Design review of a minibinder against a plant RNA polymerase subunit

The target is a DNA-directed RNA polymerase subunit from flowering plants (Mesangiospermae), or possibly one domain of it. Its site is a largely hydrophobic patch of strands and adjoining loops, bordered by glutamates.

Target sequence: MFFHIVLERNMQLHPRHFGPHLRDKLVSKLIKDVEGTCSGRHGFVVAITGVEEIGKGLIREGTGYVTFPVKYQCVVFRPFKGEILEAVVTMVNKMGFFAEAGPVQIFVSNHVKIQKESEVRLKVIGTRVDATEIFCIGTIKDDFLGVISDPGAAV

The binder has 69 residues and meets the site with its second and third helices.

Starting sequence: MSDAELRRRIRELLRLVAEEEDIQEARRLMKELMFVIAKIDLTIEENQAVIRVYIRGRRRGKEAEAAAQ

Here is the predicted structure of the unmutated complex.
């Protein structure tokens, strides 16, 4: 599901970027560094929608880099138990298959009749939130779940 | 902007992203969609619709990058 939240990140900036465009440089760096990354338990950062606060820069002695505490607003994606997702099978083994739904990795056990690259509809039955990854356990054991499409047959 | 107007805009953006053939324009429309959904509490159905479009859009982007190699 999508959520709108406020997160905080310490942003380092080299003094060569100081000047009348400092804020623009800092915001551009924030977007580049954060959008498309996982933010621990908060989920995957889809889009930064605003900057709430830029704190005072603190100079690190010896290096000259300056650290700015930045509060920003963003839309995040985080899967929940019971959620229905459409995913693409990335790997199949004896134990089941792995699938990908955007930034989310999903494992489904005991389904040996699934092709790599098939599109499947699955239900999330468990989530494991890592500092760097979002993992789920899913199921296709229901009438409305399972293969939606296969990669197609060669002519 | 009222909740009803925001929900109408969300439905319009979902259609526009899904129909857009230019990947850069589809990304721009997806970004606009994220700004709109930030202003309202989505229903479960609306959230699922946005998720489907977002996931398919990410896959299109990955396939386009692979094809450009």
């Amino acid at each position: 599901m999508f959520f709108h939240i406020v997160l905080e990140r310490n942003m380092q900036l080299h003094p060569r970027h100081f000047g009348p465009h400092l804020r623009d440089k800092l915001v551009s760096k924030l977007i580049k560094d954060v959008e498309g990354t996982c933010s621990g338990r908060h989920g995957f950062v889809v889009a930064i929608t605003g900057v709430e606060e830029i704190g005072k820069g603190l100079i690190r002695e010896g290096t000259g880099y300056v650290t700015f505490p930045v509060k920003y607003q963003c839309v995040v994606f985080r899967p929940f138990k019971g959620e229905i997702l459409e995913a693409v099978v990335t790997m199949v083994n004896k134990m089941g298959f792995f699938a990908e739904a955007g930034p989310v990795q999903i494992f489904v056990s005991n389904h040996v009749k699934i092709q790599k690259e098939s599109e499947v509809r699955l239900k999330v039955i468990g989530t494991r939130v890592d500092a760097t990854e979002i993992f789920c356990i899913g199921t296709i054991k229901d009438d409305f779940l399972g293969v939606i499409s296969d990669p197609g047959a060669a002519v | 902007m009222s909740d009803a107007e925001l929900r109408r805009r969300i439905r319009e953006l979902l259609r526009l992203v899904a129909e857009e053939e230019d990947i850069q324009e589809a990304r721009r429309l997806m970004k606009e969609l994220m700004f709109v959904i930030a202003k309202i509490d989505l229903t479960i159905e609306e959230n699922q619709a946005v998720i489907r479009v977002y996931i398919r859009g990410r896959r299109r982007g990955k396939e386009a990058e692979a094809a450009a190699q």

All structures and binding changes here are computed predictions, and none is measured. Each round modifies the incumbent, the best design so far.

Round 1 puts leucine in place of Ile40, a binder loop residue with no lasting target contact. Applied to the starting design, the substitution is predicted to be binding-neutral and is dropped. Leucine also stays clear of the target, which probably explains the tie.

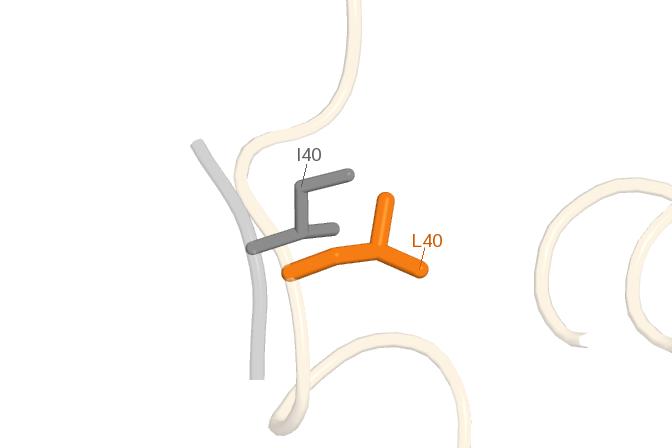
Leucine (orange) in place of Ile40 (gray), with no target residue (blue in other close-ups) near enough to draw. Dashes in these pictures mark polar contacts in a single prediction; some don't hold up in repeat predictions, and the text doesn't count them.

Round 2 puts arginine in place of Lys31 and phenylalanine in place of Met34, both in helix 2. The lysine forms a salt bridge with target Glu35, and the methionine lies against target Phe2, Val46, Ala47 and Val75. The model says the pair strengthens the interface, and both are carried forward. Arginine keeps the bridge, while phenylalanine keeps all those neighbors except Val75. Better charge pairing or a better hydrophobic fit could be responsible, but this round cannot separate them.

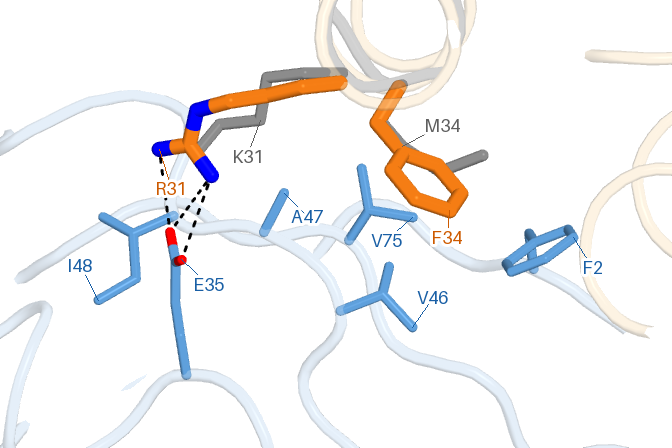
Arginine in place of Lys31 and phenylalanine in place of Met34, with target Phe2, Glu35, Val46 and Ala47.

Round 3 tries serine in place of Ile51, which rests against target Phe2 and Phe77 from helix 3. Taken on its own, the substitution appears to favor binding in the model, and it joins the incumbent. Serine only grazes the target, but binder Tyr54 and Ile55 now reach target Phe77, and binder Arg59 pairs with target Glu119. The smaller side chain may let the rest of the helix settle closer.

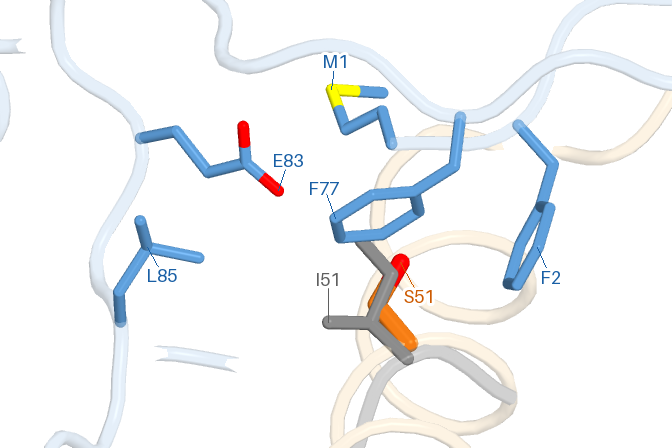
Serine in place of Ile51, with target Met1, Phe2, Phe77 and Glu83.

Round 4 puts threonine in place of Ile55, which contacts target Phe77 and Ala101, and leucine in place of Glu63, which has no regular partner. The modeled complex suggests essentially unchanged binding, so the incumbent stays. Threonine hydrogen-bonds to the backbone of target Gly102, perhaps offsetting the lost hydrophobic contact, while leucine just brushes target Glu117.

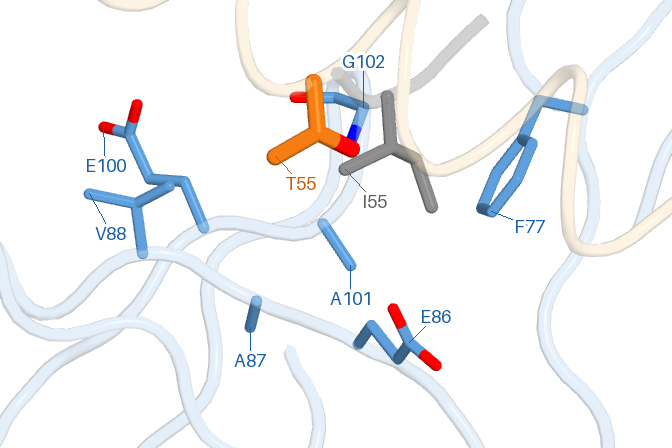
Threonine in place of Ile55, with target Phe77, Ala101 and Gly102.

Round 5 tries tyrosine in place of Arg52, a helix 3 residue lying against target Glu86. Checked in silico, it looks like a wash and is not kept. Tyrosine hardly reaches Glu86, suggesting that the original contact contributes little.

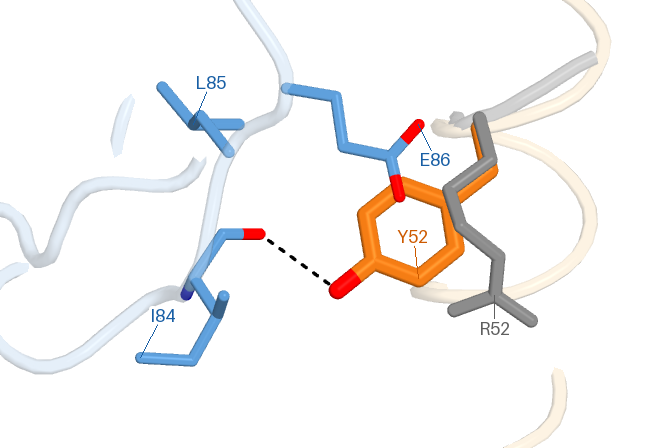
Tyrosine in place of Arg52, with target Ile84, Leu85 and Glu86.

Round 6 puts threonine in place of Ile10, in helix 1 and off the interface. The variant is predicted to bind neither better nor worse than the incumbent and is set aside. Threonine is likewise out of contact, the likely reason.

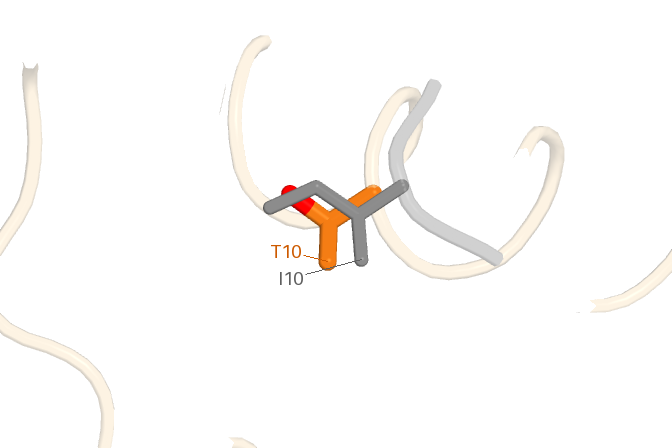
Threonine in place of Ile10, with no target residue close enough to draw.

Round 7 changes helix 3 twice, with serine in place of Ile44, which grazes target Met1, and valine in place of Arg56, which forms a salt bridge with target Glu86. Applied to the incumbent, the pair strongly disfavors predicted binding and is rejected. Neither new residue engages the target, and binder Asn47 and Tyr54 lose their packing against target Phe2. The missing bridge and a shifted pose may both matter, though neither substitution can be blamed alone.

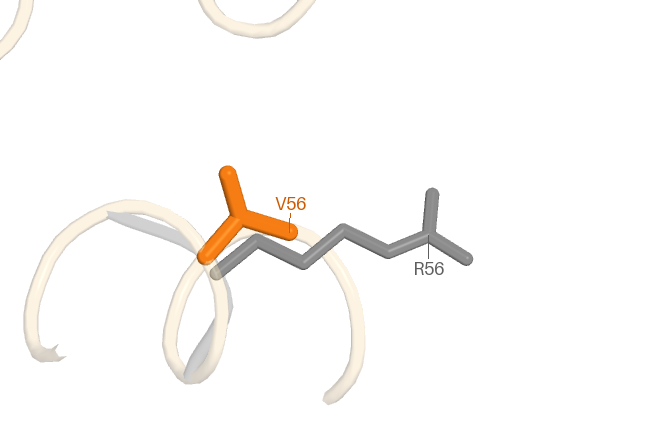
Valine in place of Arg56, with the old binder laid onto the new pose and no target residue near enough to draw.

Round 8 puts histidine in place of Ala38 and leucine in place of Val50. The alanine, in helix 2, sits against target His4 and Thr49 and makes a backbone hydrogen bond to His4; the valine, in helix 3, touches target Phe2. The model says the pair greatly weakens the interface, and the incumbent stays. The packing partners remain, but the hydrogen bond disappears. Bulk at position 38 may hold the backbone away, although the leucine could also contribute.

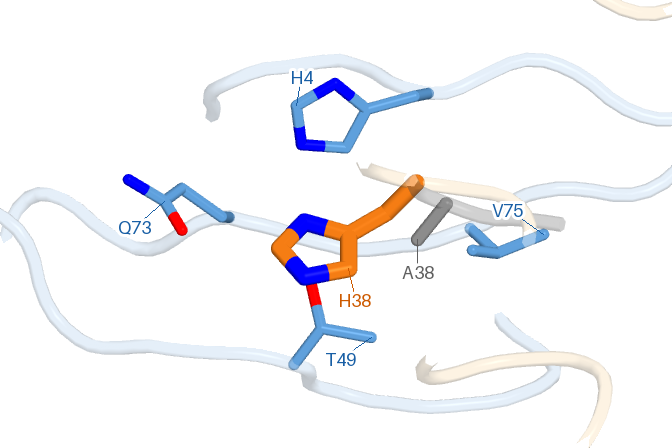
Histidine in place of Ala38, with target His4, Thr49, Gln73 and Val75.

Round 9 tries methionine in place of Asn47, a helix 3 residue that touches target Met1 and Phe2 and hydrogen-bonds to the Phe2 backbone. Taken on its own, it appears to disfavor computed binding and is dropped. Methionine keeps both neighbors but has no amide to make the hydrogen bond, which is the probable cost.

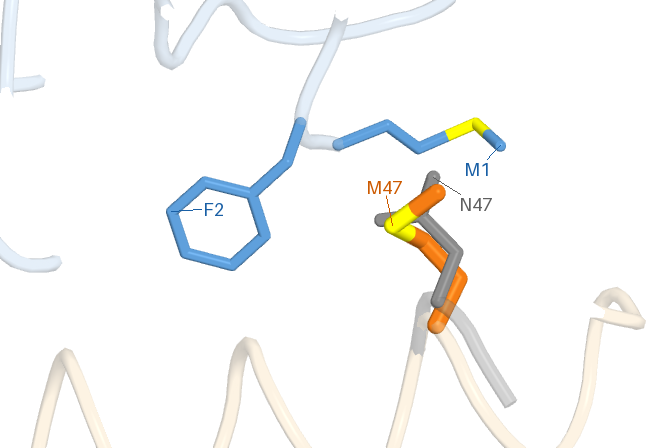
Methionine in place of Asn47, with target Met1 and Phe2.

Round 10 puts leucine in place of Ile37, which meets target Phe2 from helix 2. The modeled complex suggests no real change in binding, so isoleucine stays. Leucine seems to supply an equivalent contact with Phe2, and the bridge from binder Arg59 to target Glu119 lapses without evident cost.

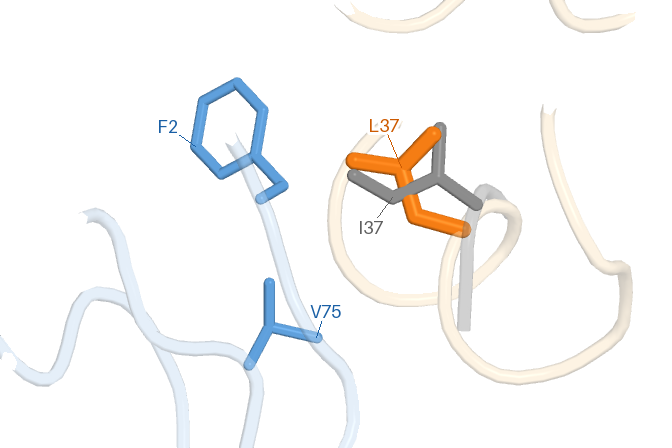
Leucine in place of Ile37, with target Phe2 and Val75.

Round 11 puts valine in place of Arg52, beside target Glu86, and methionine in place of Arg59, which touches target Val88 and pairs with target Glu119. In silico this looks like a wash, and neither is kept. Both new residues preserve the packing, and the lost salt bridge appears dispensable, perhaps because water competes for those charges.

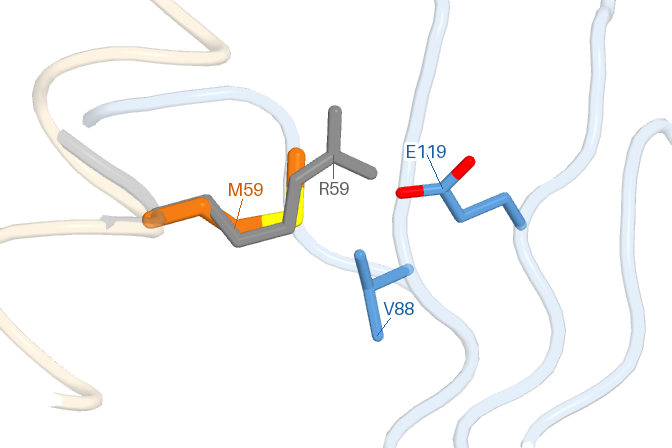
Methionine in place of Arg59, with target Val88 and Glu119.

Round 12 tries tryptophan in place of Ile55, whose target partners are Phe77 and Ala101. The variant looks like a far worse binder in the model and is rejected. Tryptophan additionally reaches target Phe44, Gly102 and Pro103, but binder Tyr54 loses target Phe77 and Pro103, and binder Ile37 loses target Phe2. The large ring seems to gain its contacts by displacing more useful ones.

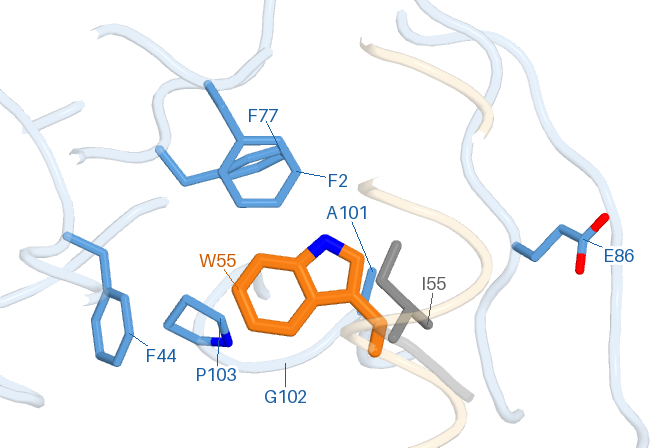
Tryptophan in place of Ile55, with target Phe44, Phe77, Ala101, Gly102 and Pro103.

Round 13 puts leucine in place of Ala38, which lies beside target Thr49 and is hydrogen-bonded to target His4. Applied to the incumbent, it is predicted to disfavor binding heavily and is dropped. Leucine adds contact with target Val75 but loses the backbone hydrogen bond, as histidine does. This supports the inference that close approach here needs a small side chain.

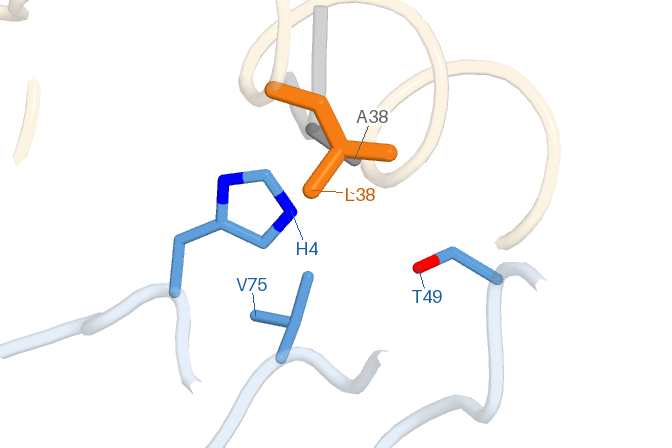
Leucine in place of Ala38, with target His4, Thr49 and Val75.

Round 14 tries valine in place of Gln48, a helix 3 residue skimming target Glu83 and Ile84. The model says the interface is about as strong as before, and the incumbent stays. Valine only brushes target Met1, so the position seems peripheral.

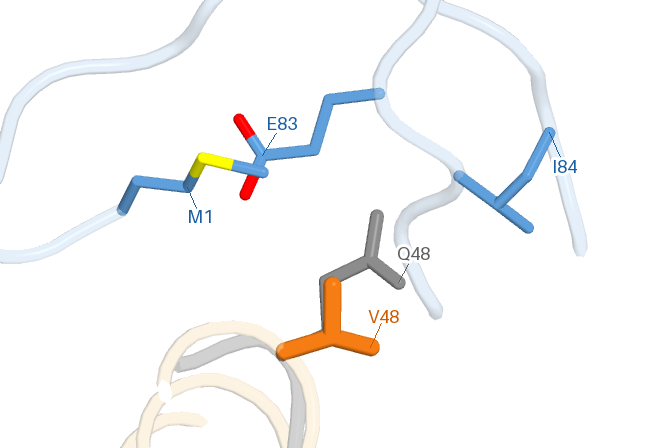
Valine in place of Gln48, with target Met1, Glu83 and Ile84.

Round 15 puts methionine back in place of Phe34, which contacts target Phe2, Val46 and Ala47. Taken on its own, the reversal appears binding-neutral in the model, and phenylalanine stays. Methionine covers the same residues. This hints that binder Arg31 matters more to the gain in round 2, although the background now includes Ser51.

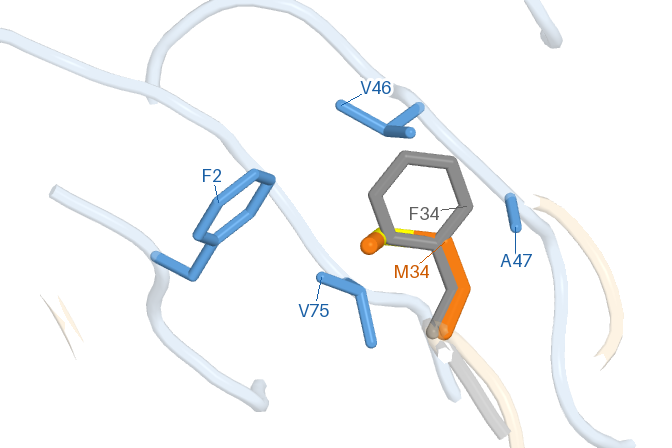
Methionine in place of Phe34, with target Phe2, Val46, Ala47 and Val75.

Round 16 puts glutamine in place of Arg31, the partner of target Glu35, and isoleucine in place of Tyr54, which spans target Phe2, Val46, Phe77 and Pro103. The modeled complex suggests much looser binding, and both are rejected. The salt bridge goes, isoleucine retains only Phe2, and binder Arg58 loses target Phe44 and Gly102. Losing the charge, the broad ring or both could explain the drop.

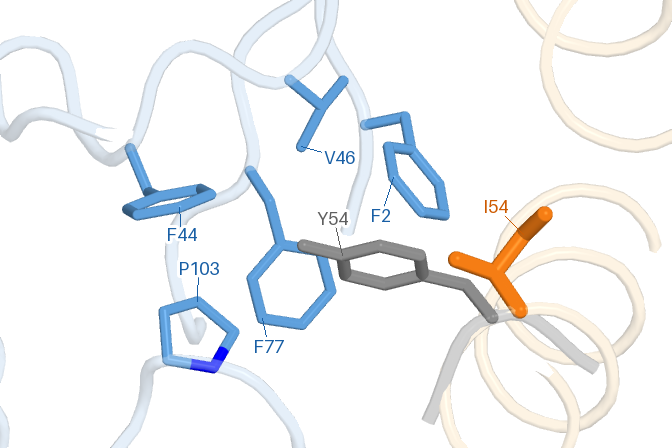
Isoleucine in place of Tyr54, with target Phe2, Phe44, Val46, Phe77 and Pro103.

Round 17 tries proline in place of Arg56, the salt-bridge partner of target Glu86. Checked in silico, it looks like a large downgrade and is dropped. That bridge disappears, as does the one from binder Arg59 to target Glu119. Proline may distort helix 3, but the poor variant in round 7 also lacks the Glu86 bridge, so the charge may matter too.

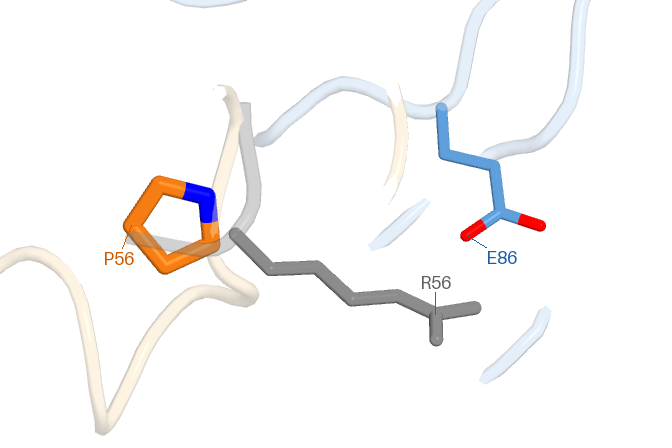
Proline in place of Arg56, with target Glu86.

Round 18 puts valine in place of Phe34, which touches target Phe2, Val46 and Ala47, and leucine in place of Phe35, which touches target Thr49. The variant is predicted to bind about as well as the incumbent and is not adopted. Valine meets target Val46 and Val75, while leucine makes only glancing contact. Aromatic rings appear optional at both positions.

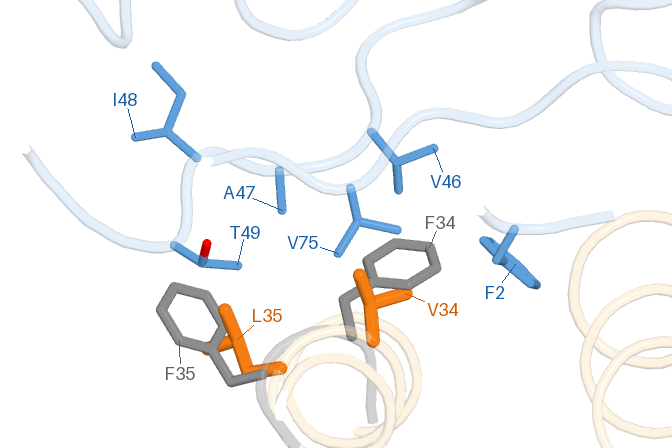
Valine in place of Phe34 and leucine in place of Phe35, with target Phe2, Val46, Ala47, Thr49 and Val75.

The best design is the one from round 3, carrying Arg31, Phe34 and Ser51. It is predicted to bind far better than the start, and its interface is modeled with confidence.

Final sequence: MSDAELRRRIRELLRLVAEEEDIQEARRLMRELFFVIAKIDLTIEENQAVSRVYIRGRRRGKEAEAAAQ

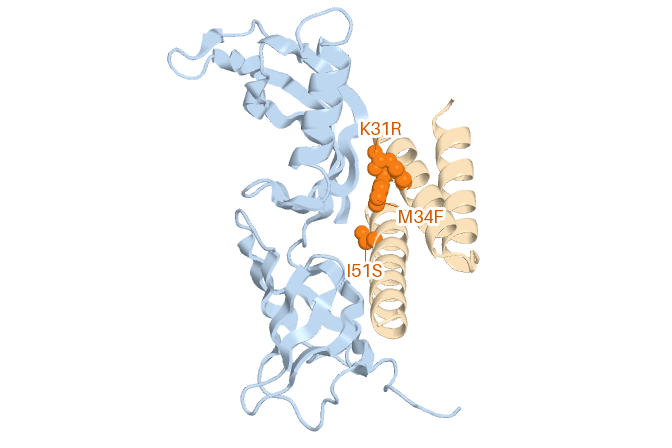
The final complex, with the target pale blue, the binder pale orange and the side chains that differ from the start as orange spheres.

The predictions favor a binder that covers target Phe2, Val46 and Phe77 with hydrophobic side chains of fitting size. Binder Tyr54 spans this patch, though it is never changed alone, and positions 34, 37, 50 and 55 surround it. Position 34 accepts phenylalanine, methionine or valine, and position 37 accepts isoleucine or leucine. Close approach seems to depend on a small residue at 38, serine rather than isoleucine at 51, and the hydrogen bond from binder Asn47 to the target backbone.

Around that patch, the predictions favor arginines at binder positions 31 and 56, facing target Glu35 and Glu86, although neither bridge is tested cleanly. Binder positions 10, 35, 40, 48, 52, 59 and 63 tolerate the substitutions tried. The changes to avoid are bulk at 38, tryptophan at 55, proline at 56, loss of the amide at 47, and giving up Arg31 and Tyr54 together.